Side-chain replacements in an antibody Fv modelled against acetolactate synthase

The target is acetolactate synthase from Rhodobacterales, possibly a single domain of it: MRISALCLTASAAMAQPLSARAQELLSPSGLAMELHEVLYELQPYSDELWAILRILAPGLAGSTADPQADLDWACAEWGPTAMDTAPEPPVQVVVQIMDQIVPRGQVNADATQFFAGYVIRNNTCIWEGF

The starting Fv, with heavy and light chains each numbered sequentially: VH: EVKLVESGGGLVQPGGSRKLSCAASGFTFSHYPMAWVRQAPGKGPEWVAFISYNGKIKYYADTVTGRFTISRENAKNTLYLEMSSLRSEDTAMYYCAREYEIVPGLFVYLYWGQGTSVTVSS VL: DVVMTQTPLSLPVSLGDQASISCRSSQSLEHSGGNIALHWYLQKPGQSPKLLIYKASDRLSGVPDRFSGSGSGTDFTLKISRVEAEDLGVYFCSQDDSGRTTFGGGTKLEIK

Structure prediction before any mutation:
């Protein structure tokens, strides 16, 4: 269970692990992907709740494909469930794809990773341009 | 080994134009956001522009907005800065830098080039 | 815009001394998830800056443990427990928000 962002204050948001099956799924670019964890974080200035999907894709560093299609796909695959299981409605879903597990908030110069932000309307992920 | 090499600097007259290049090697260029950062003599660094890994997101410092354009050619592993309407206060060493996004919206500069000097004569 | 103020501007020391450099921001640098948007760079003579410490206190891999960072909110400190000749240069703090970075004016560490 990862609640590092929320443990210092009152029990505002609870981090519940999504019970996604530990299955290897293939992304549009052919990368094996696994949902590693979901985090729910309040943003300090806006008080907006974000759902963060942290996804492991071991083959990512070797890919030269534009990861945007994989990021969009990952949001579609796991984003609606993360929204539905959140203790409060998140305003945004952030997708993180990484080739190895990078501890949250740490620099690993040997890791490859990408982030993209989405809003979900009618179970459809809409890219926020980041 | 990650390597960033800037070029295209030199002496230019006020109001003039310059295009800087940054050649990247030793890593998959298309995986990383990039930045231009400049440093006037005796001063701290000043961020100039940001570009996302695929080039779809660009940000500029207020001091250069409307005059500078950041761009990239991922097929050529090259970052660019087009500068126009140059002023004496644009005189600086210009570095390209490879960004690392620690968490969404929080970046550091892990690798910097050696810089190329731009001097805008009075 | 966020203003970053460093003190002192110049810090002469003898080898083996402890050094302490201060950085103050005009607004809180608390970021999402408890991350602190405060970083330290060293620029050695004739070189480009290099990252030493990120998020106020996290050392980049390969940075000696004699470097330590601390602070929160608007007040931050970089300490060097035993200054070595290779530590010479100008130290810059920075803050970042979505790729928009502001740097301090620098502190020059000089060996007497």
């Amino acid at each position: 269970m990862r609640i590092s962002a929320l443990c210092l204050t009152a029990s505002a948001a609870m981090a519940q692990p999504l019970s996604a099956r530990a299955q290897e799924l293939l992304s549009p670019s052919g990368l094996a992907m696994e949902l590693h964890e979901v985090l729910y974080e309040l943003q300090p200035y806006s008080d907006e709740l974000w759902a963060i999907l942290r996804i492991l894709a071991p083959g990512l560093a070797g890919s030269t494909a534009d990861p945007q299609a994989d990021l969009d796909w990952a949001c579609a695959e796991w984003g609606p469930t993360a929204m539905d299981t959140a203790p409060e409605p998140p305003v945004q879903v952030v997708v993180q794809i990484m080739d190895q597990i990078v501890p949250r908030g740490q620099v690993n110069a040997d890791a490859t990773q990408f982030f993209a932000g989405y809003v979900i309307r009618n179970n459809t992920c809409i890219w926020e341009g980041f | 080994e990650v390597k960033l090499v800037e070029s295209g600097g030199g002496l230019v007259q006020p109001g003039g134009s310059r295009k800087l290049s940054c050649a990247a090697s030793g890593f998959t260029f298309s995986h990383y956001p990039m930045a231009w950062v400049r440093q006037a003599p005796g001063k701290g660094p000043e961020w100039v522009a940001f570009i996302s890994y695929n080039g779809k997101i660009k940000y500029y410092a207020d001091t250069v907005t409307g005059r500078f354009t950041i761009s990239r050619e991922n097929a050529k592993n090259t970052l660019y800065l087009e500068m126009s309407s140059l002023r004496s206060e644009d005189t600086a060493m210009y570095y390209c830098a490879r960004e690392y996004e620690i968490v969404p919206g929080l970046f550091v500069y892990l690798y910097w080039g050696q810089g190329t000097s731009v001097t805008v004569s009075s | 815009d966020v203003v970053m103020t460093q003190t002192p501007l110049s810090l002469p020391v003898s080898l083996g001394d402890q050094a302490s450099i201060s950085c103050r921001s005009s607004q809180s640098l608390e970021h999402s998830g408890g991350n602190i948007a405060l970083h330290w760079y060293l620029q050695k003579p004739g070189q480009s800056p290099k990252l030493l410490i990120y998020k106020a206190s996290d050392r980049l891999s390969g940075v000696p443990d004699r470097f330590s960072g601390s602070g929160s909110g608007t007040d931050f400190t970089l300490k060097i427990s035993r200054v070595e000749a290779e530590d010479l240069g100008v130290y810059f703090c920075s803050q970042d928000d979505s790729g928009r970075t502001t740097f301090g004016g620098g502190t020059k560490l000089e060996i007497k």

All structures and changes in binding described here are predictions, not measurements.

1. With heavy Y100D, the binder is predicted to bind the target far less tightly. Heavy Tyr100, in CDR-H3, lies against target loop residues Val107 and Asn108 and hydrogen-bonds to the Asn108 backbone and to Gln113. Aspartate makes no lasting contact, probably because it is too short and lacks a ring to cover the loop. The starting design remains the running best.

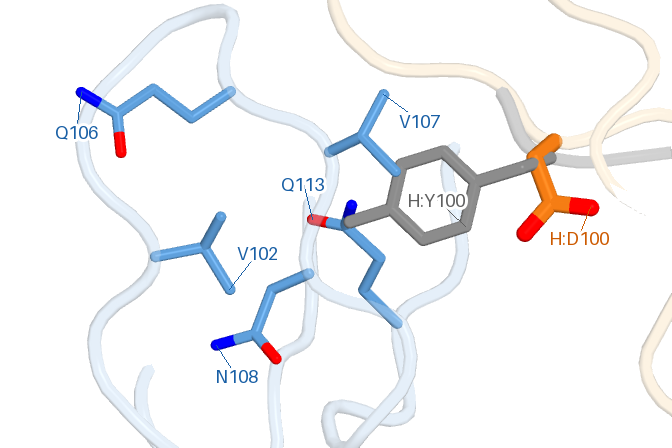
Heavy Y100D near target Val107, Asn108 and Gln113, with the old side chain gray, the new one orange and target residues blue. The close-ups each come from a single predicted structure, whose polar contacts are dashed; the text counts only contacts that most of the models share.

2. After heavy Y53I, N54G and I102V, the modelled binder holds the target more loosely than the running best does. Heavy Ile53 in CDR-H2 still meets target Pro67 and Phe114, and heavy Val102 still meets Gly105 and Val107. Heavy Gly54 gives up only a faint contact with target Asp66 and Gln68. Smaller side chains may cover the same partners less fully, but no single replacement can be blamed, and none is kept.

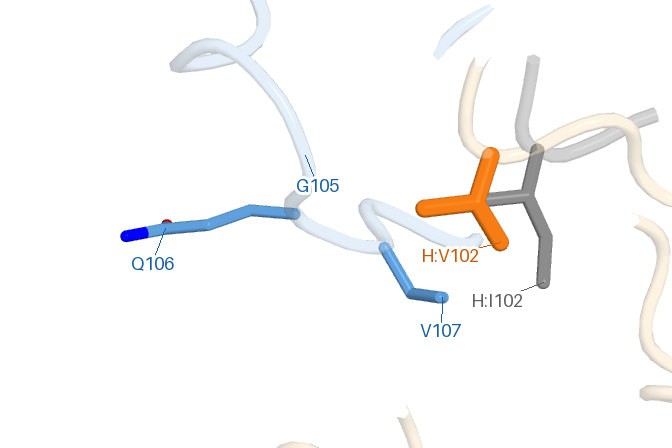
Heavy I102V beside target Gly105, Gln106 and Val107.

3. For the variant with heavy Y100E, light G33P and light L60A, predicted binding deteriorates. Glutamate, although longer than aspartate, also keeps none of the heavy Tyr100 contacts. Light Ala60 in CDR-L2 no longer reaches target Val107, while light Pro33 only grazes Glu41 and Leu42. Stripping nonpolar cover from Val107 on both chains is a plausible cause, and the set is dropped.

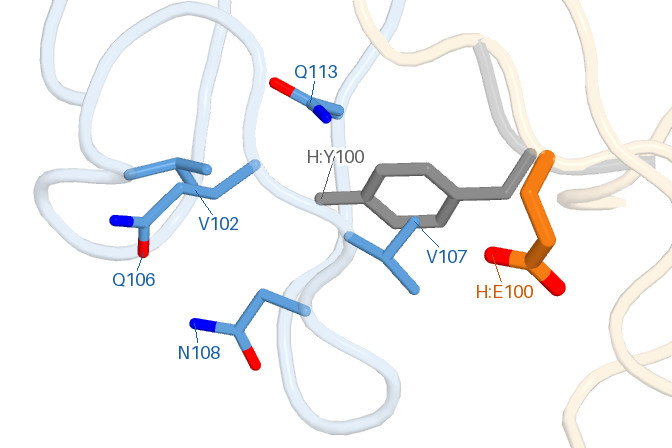
Heavy Y100E beside target Val107, Asn108 and Gln113.

4. The variant with heavy I57Y, R98D and Y100Q is computed to engage the target far less strongly than the running best. Heavy Tyr57 trades target Gly129 and Phe130 for Trp127, and heavy Asp98 loses a marginal contact with Ala109. Heavy Gln100 merely brushes target Asn108, so a neutral amide does not reproduce the tyrosine's contacts either. The other replacements may add to the loss, and all are discarded.

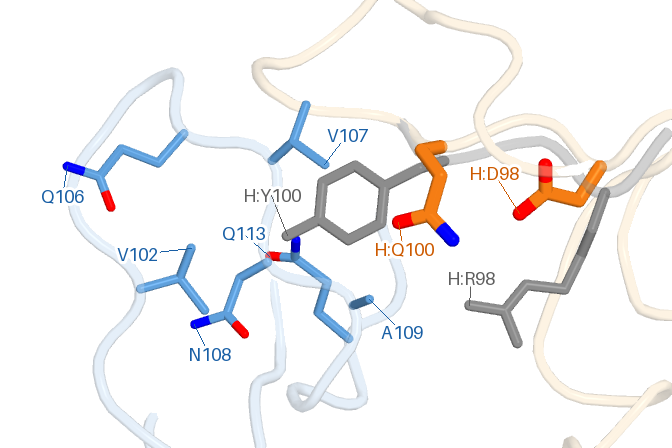
Heavy Y100Q and R98D near target Val107, Asn108, Ala109 and Gln113.

5. Heavy H31N brings a predicted loss of affinity. In CDR-H1, His31 touches target Ala61, Thr112 and Phe114 and hydrogen-bonds to the backbone of Ser63. The smaller asparagine retains Thr112 and Phe114 but loses Ala61 and the hydrogen bond, which probably accounts for the decline. Histidine stays in the running best.

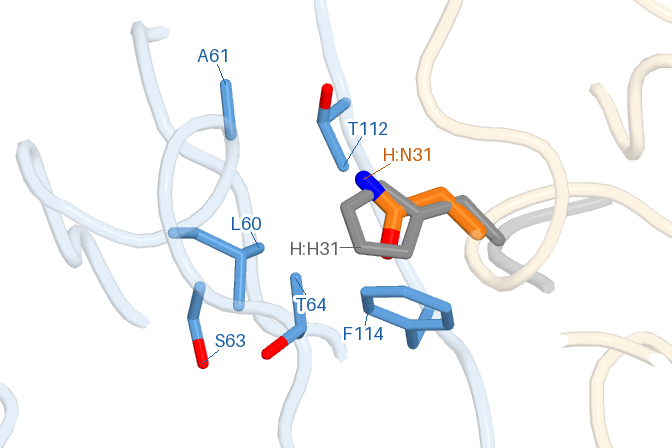
Heavy H31N among target Ala61, Ser63, Thr112 and Phe114.

6. With heavy E101Y, light E30R and light S32H, the binder is expected to bind much less tightly. Heavy Tyr101 preserves the backbone hydrogen bond to target Gln113 and the contact with Phe115, and adds Phe130. In CDR-L1, Arg30 loses the backbone hydrogen bond that Glu30 makes to target Tyr45, while His32 settles against Leu42. These mixed changes do not explain so large a loss, and the set is rejected.

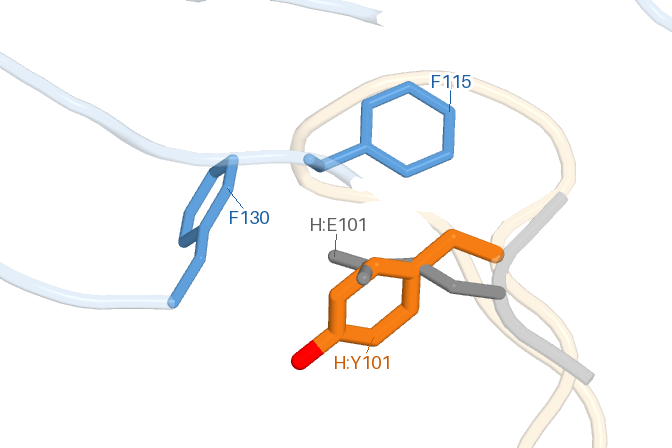
Heavy E101Y beside target Phe115 and Phe130.

7. After heavy S30R, the binder is predicted to hold the target more tightly than the running best does. Heavy Ser30 has no stable partner, whereas the long arginine reaches the backbone of target Ser63 and hydrogen-bonds to it. Heavy His31 gives up its own bond to that backbone, and heavy Tyr53 gains one to target Asp66. The benefit may come from this rearrangement as a whole. The variant becomes the running best.

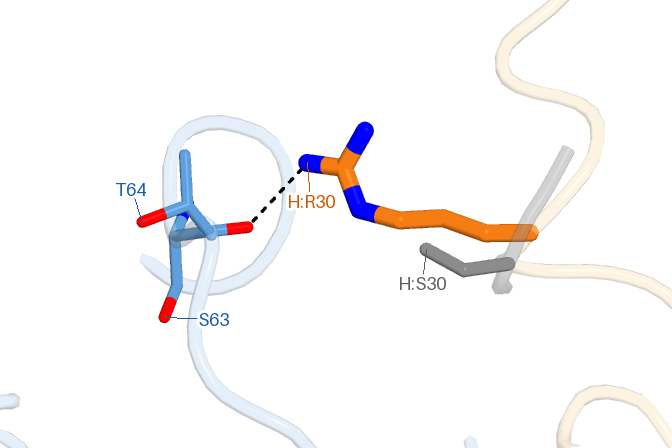
Heavy S30R beside target Ser63 and Thr64.

8. For the heavy F29L variant, predicted binding is essentially unchanged. Neither side chain at this CDR-H1 position makes steady contact with the target. The bond between heavy Tyr53 and target Asp66 disappears without evident cost, which argues against it being the main source of the gain in step 7. Heavy Phe29 is retained.

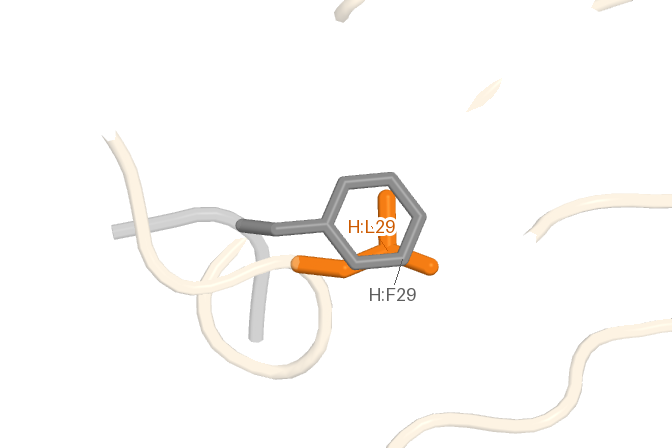
Heavy F29L, with no target residue close enough to be drawn.

9. The heavy H31N variant, now in the presence of Arg30, is modelled to engage the target about as strongly as the running best. Asparagine keeps target Phe114 but loses Ala61 and Thr112. Unlike in step 5, the histidine has no bond to target Ser63 to forfeit, since heavy Arg30 supplies it, and this may be why the same replacement is now tolerated. The running best is unchanged.

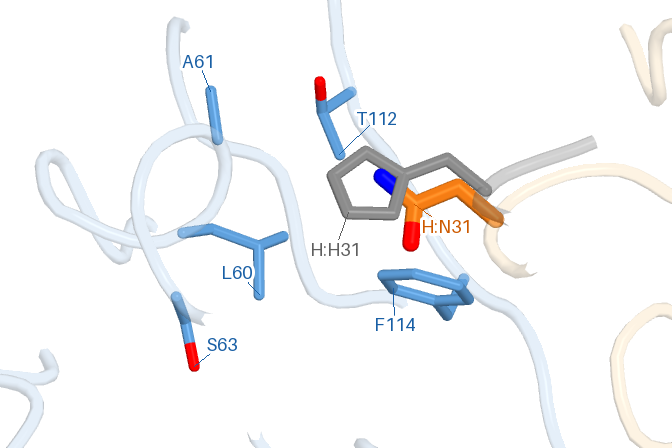
Heavy H31N near target Ala61, Ser63, Thr112 and Phe114.

10. Heavy I57Y with light Q27S and H31V lowers predicted affinity. Heavy Ile57 in CDR-H2 spans target Trp127, Gly129 and Phe130. Tyrosine keeps the first two and hydrogen-bonds to the Gly129 backbone, but loses Phe130, as in step 4. Light position 27 stays clear of the target, and light position 31 still only skims Pro44. The lost Phe130 contact is a possible cause, though not isolated, and the set is not kept.

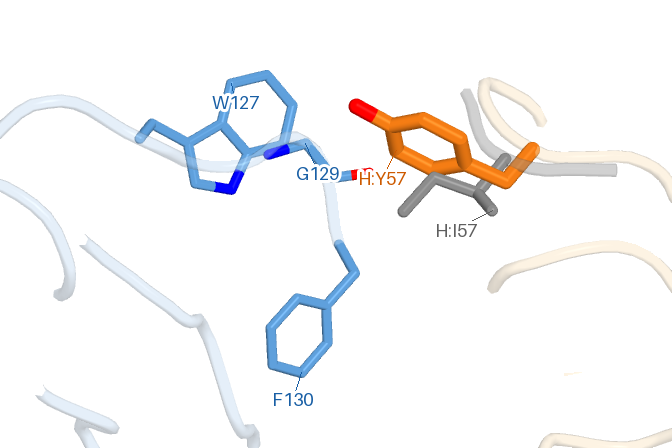
Heavy I57Y beside target Trp127, Gly129 and Phe130.

11. With heavy H31N, S52N and P104F, the binder is predicted to bind more tightly. Heavy Pro104 in CDR-H3 touches target Val94 and Phe115. Phenylalanine keeps both and extends over Trp50, Ala116, Gly117 and Phe130, a largely nonpolar surface well suited to an aromatic ring. Heavy Asn31 contacts target Thr112 and Phe114, and heavy position 52 has no partner before or after. Phe104 is the likeliest contributor, although it is not tested alone. All three replacements enter the running best.

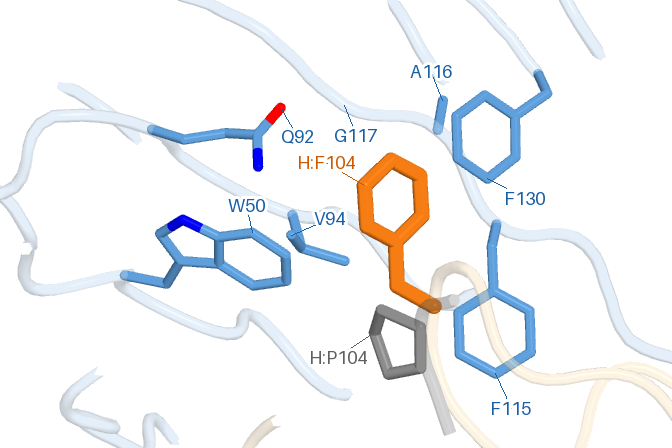
Heavy P104F among target Trp50, Val94, Phe115, Ala116, Gly117 and Phe130.

12. After the reversion heavy R30S, the modelled binder holds the target about as tightly as the running best does. Serine loses the hydrogen bond to the target Ser63 backbone and a contact with Thr64. The contacts do not explain why this costs so little after the gain in step 7, but the value of arginine seems to depend on the rest of the interface. Heavy Arg30 is carried forward.

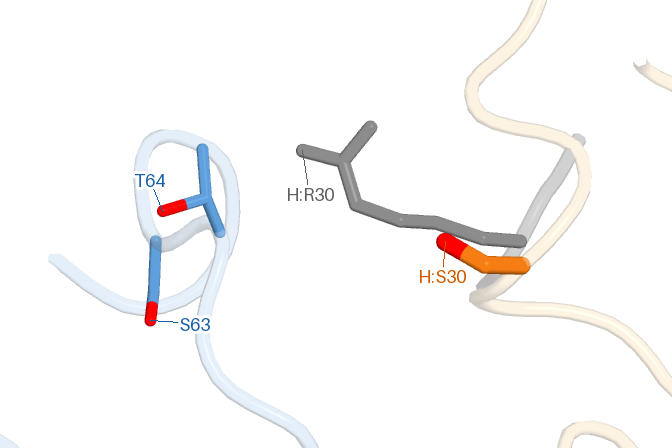
Heavy R30S beside target Ser63 and Thr64.

13. For the variant with heavy N31I, heavy F104Y and light S32D, predicted binding declines. Heavy Ile31 keeps the same partners. Heavy Tyr104 loses target Phe130 and brings a hydroxyl to a nonpolar patch. Light Ser32 hydrogen-bonds to target Glu41 and Gln43, whereas aspartate loses those bonds and places its negative charge near Glu41, although it forms a salt bridge with Arg104. Either the hydroxyl or the charge repulsion could be responsible, and the set is dropped.

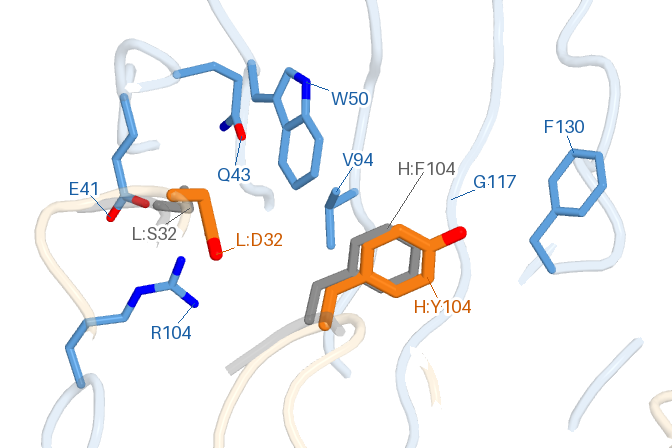
Heavy F104Y and light S32D near target Glu41, Gln43, Trp50, Arg104 and Phe130.

14. The variant with heavy Y100T, heavy Y111E and light S98T is computed to engage the target far less strongly than the running best. Heavy Thr100 keeps none of the tyrosine's contacts, heavy Glu111 loses a slight contact with target Ala109, and light Thr98 leaves Phe130. The binder shifts on the target, and further contacts with target Arg104, Gln106 and Val107 are lost. This fits an anchoring role for heavy Tyr100, though the other replacements may contribute. None is adopted.

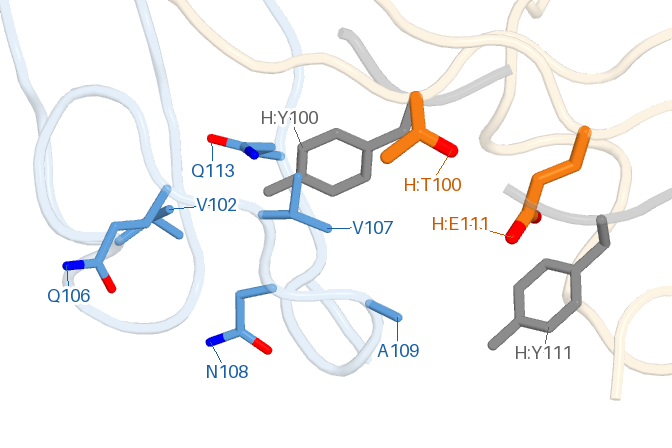
Heavy Y100T and Y111E near target Val107, Asn108, Ala109 and Gln113.

15. Heavy G105T leaves predicted affinity about the same. Glycine at this CDR-H3 position only grazes target Phe130, while threonine rests against it. There is evidently room for a small side chain, but the added contact brings no clear benefit, and glycine stays.

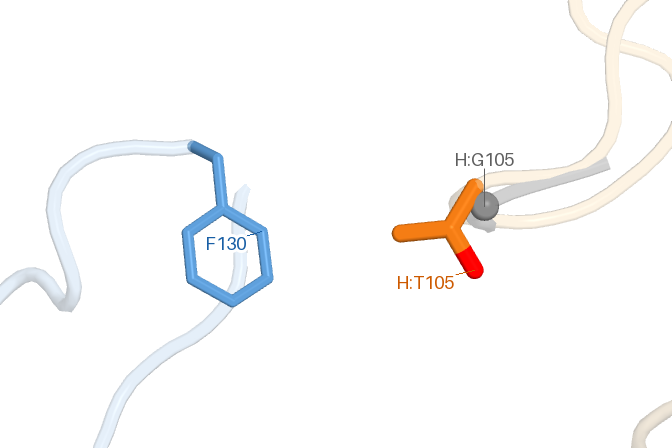
Heavy G105T beside target Phe130.

16. With heavy V103D, light G33N and light S98N, the binder is expected to bind less tightly. Heavy Asp103 exchanges valine's packing against target Arg104 for a salt bridge. Light Asn33 moves its backbone hydrogen bond from target Glu41 to Gln43 and touches Trp50, while light Asn98 largely withdraws from Phe130. Light Ser28 also loses target Tyr45, and light Ser32 its bond to Glu41. Disruption of CDR-L1 may outweigh any benefit from the salt bridge, and the set is discarded.

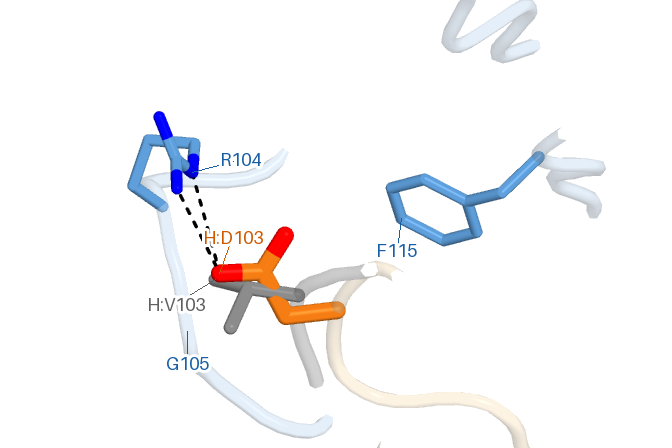
Heavy V103D beside target Arg104, Gly105 and Phe115.

The best design overall is that of step 11, carrying heavy S30R, H31N, S52N and P104F. It is predicted to bind far better than the start, with a confidently modelled interface: VH: EVKLVESGGGLVQPGGSRKLSCAASGFTFRNYPMAWVRQAPGKGPEWVAFINYNGKIKYYADTVTGRFTISRENAKNTLYLEMSSLRSEDTAMYYCAREYEIVFGLFVYLYWGQGTSVTVSS VL: DVVMTQTPLSLPVSLGDQASISCRSSQSLEHSGGNIALHWYLQKPGQSPKLLIYKASDRLSGVPDRFSGSGSGTDFTLKISRVEAEDLGVYFCSQDDSGRTTFGGGTKLEIK

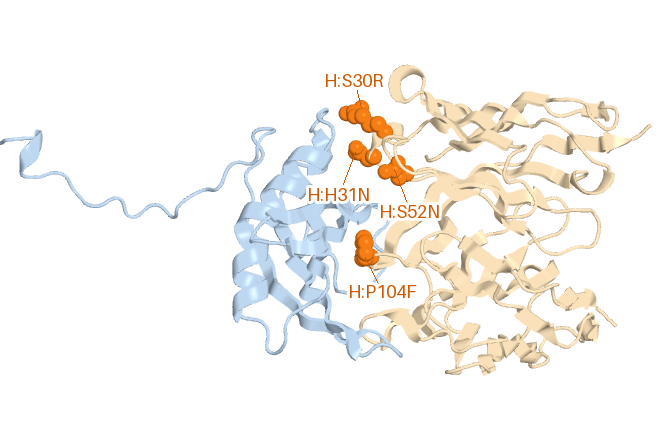
The final complex, with the target pale blue, the binder pale orange and side chains that differ from the start as orange spheres.

The predictions favor an interface built around two aromatic residues in CDR-H3. Tyrosine at heavy 100 covers target Val107 and Asn108 and hydrogen-bonds to Asn108 and Gln113. Every variant with a smaller polar or acidic residue there fares worse, although only aspartate is tested alone. Phenylalanine at heavy 104 appears to suit the nonpolar patch around target Trp50, Val94, Phe115 and Phe130.

Around this core, the models favor keeping isoleucine at heavy 57 against target Trp127 and Phe130, and nonpolar side chains at heavy 102, heavy 103 and light 60 along the target's Arg104 to Val107 loop. Light Tyr54, Lys55 and Asp58 hydrogen-bond to that loop but are never varied. Small, uncharged residues at light 32 and 33 appear to suit target Glu41 and Gln43. A donor at heavy 30 or 31 for the target Ser63 backbone seems helpful early on but dispensable in the final design.

The predictions argue against replacing heavy Tyr100 and, more tentatively because the evidence comes from combined replacements, against giving up contact with target Phe130, placing negative charge beside Glu41, or crowding CDR-L1 for the sake of new contacts.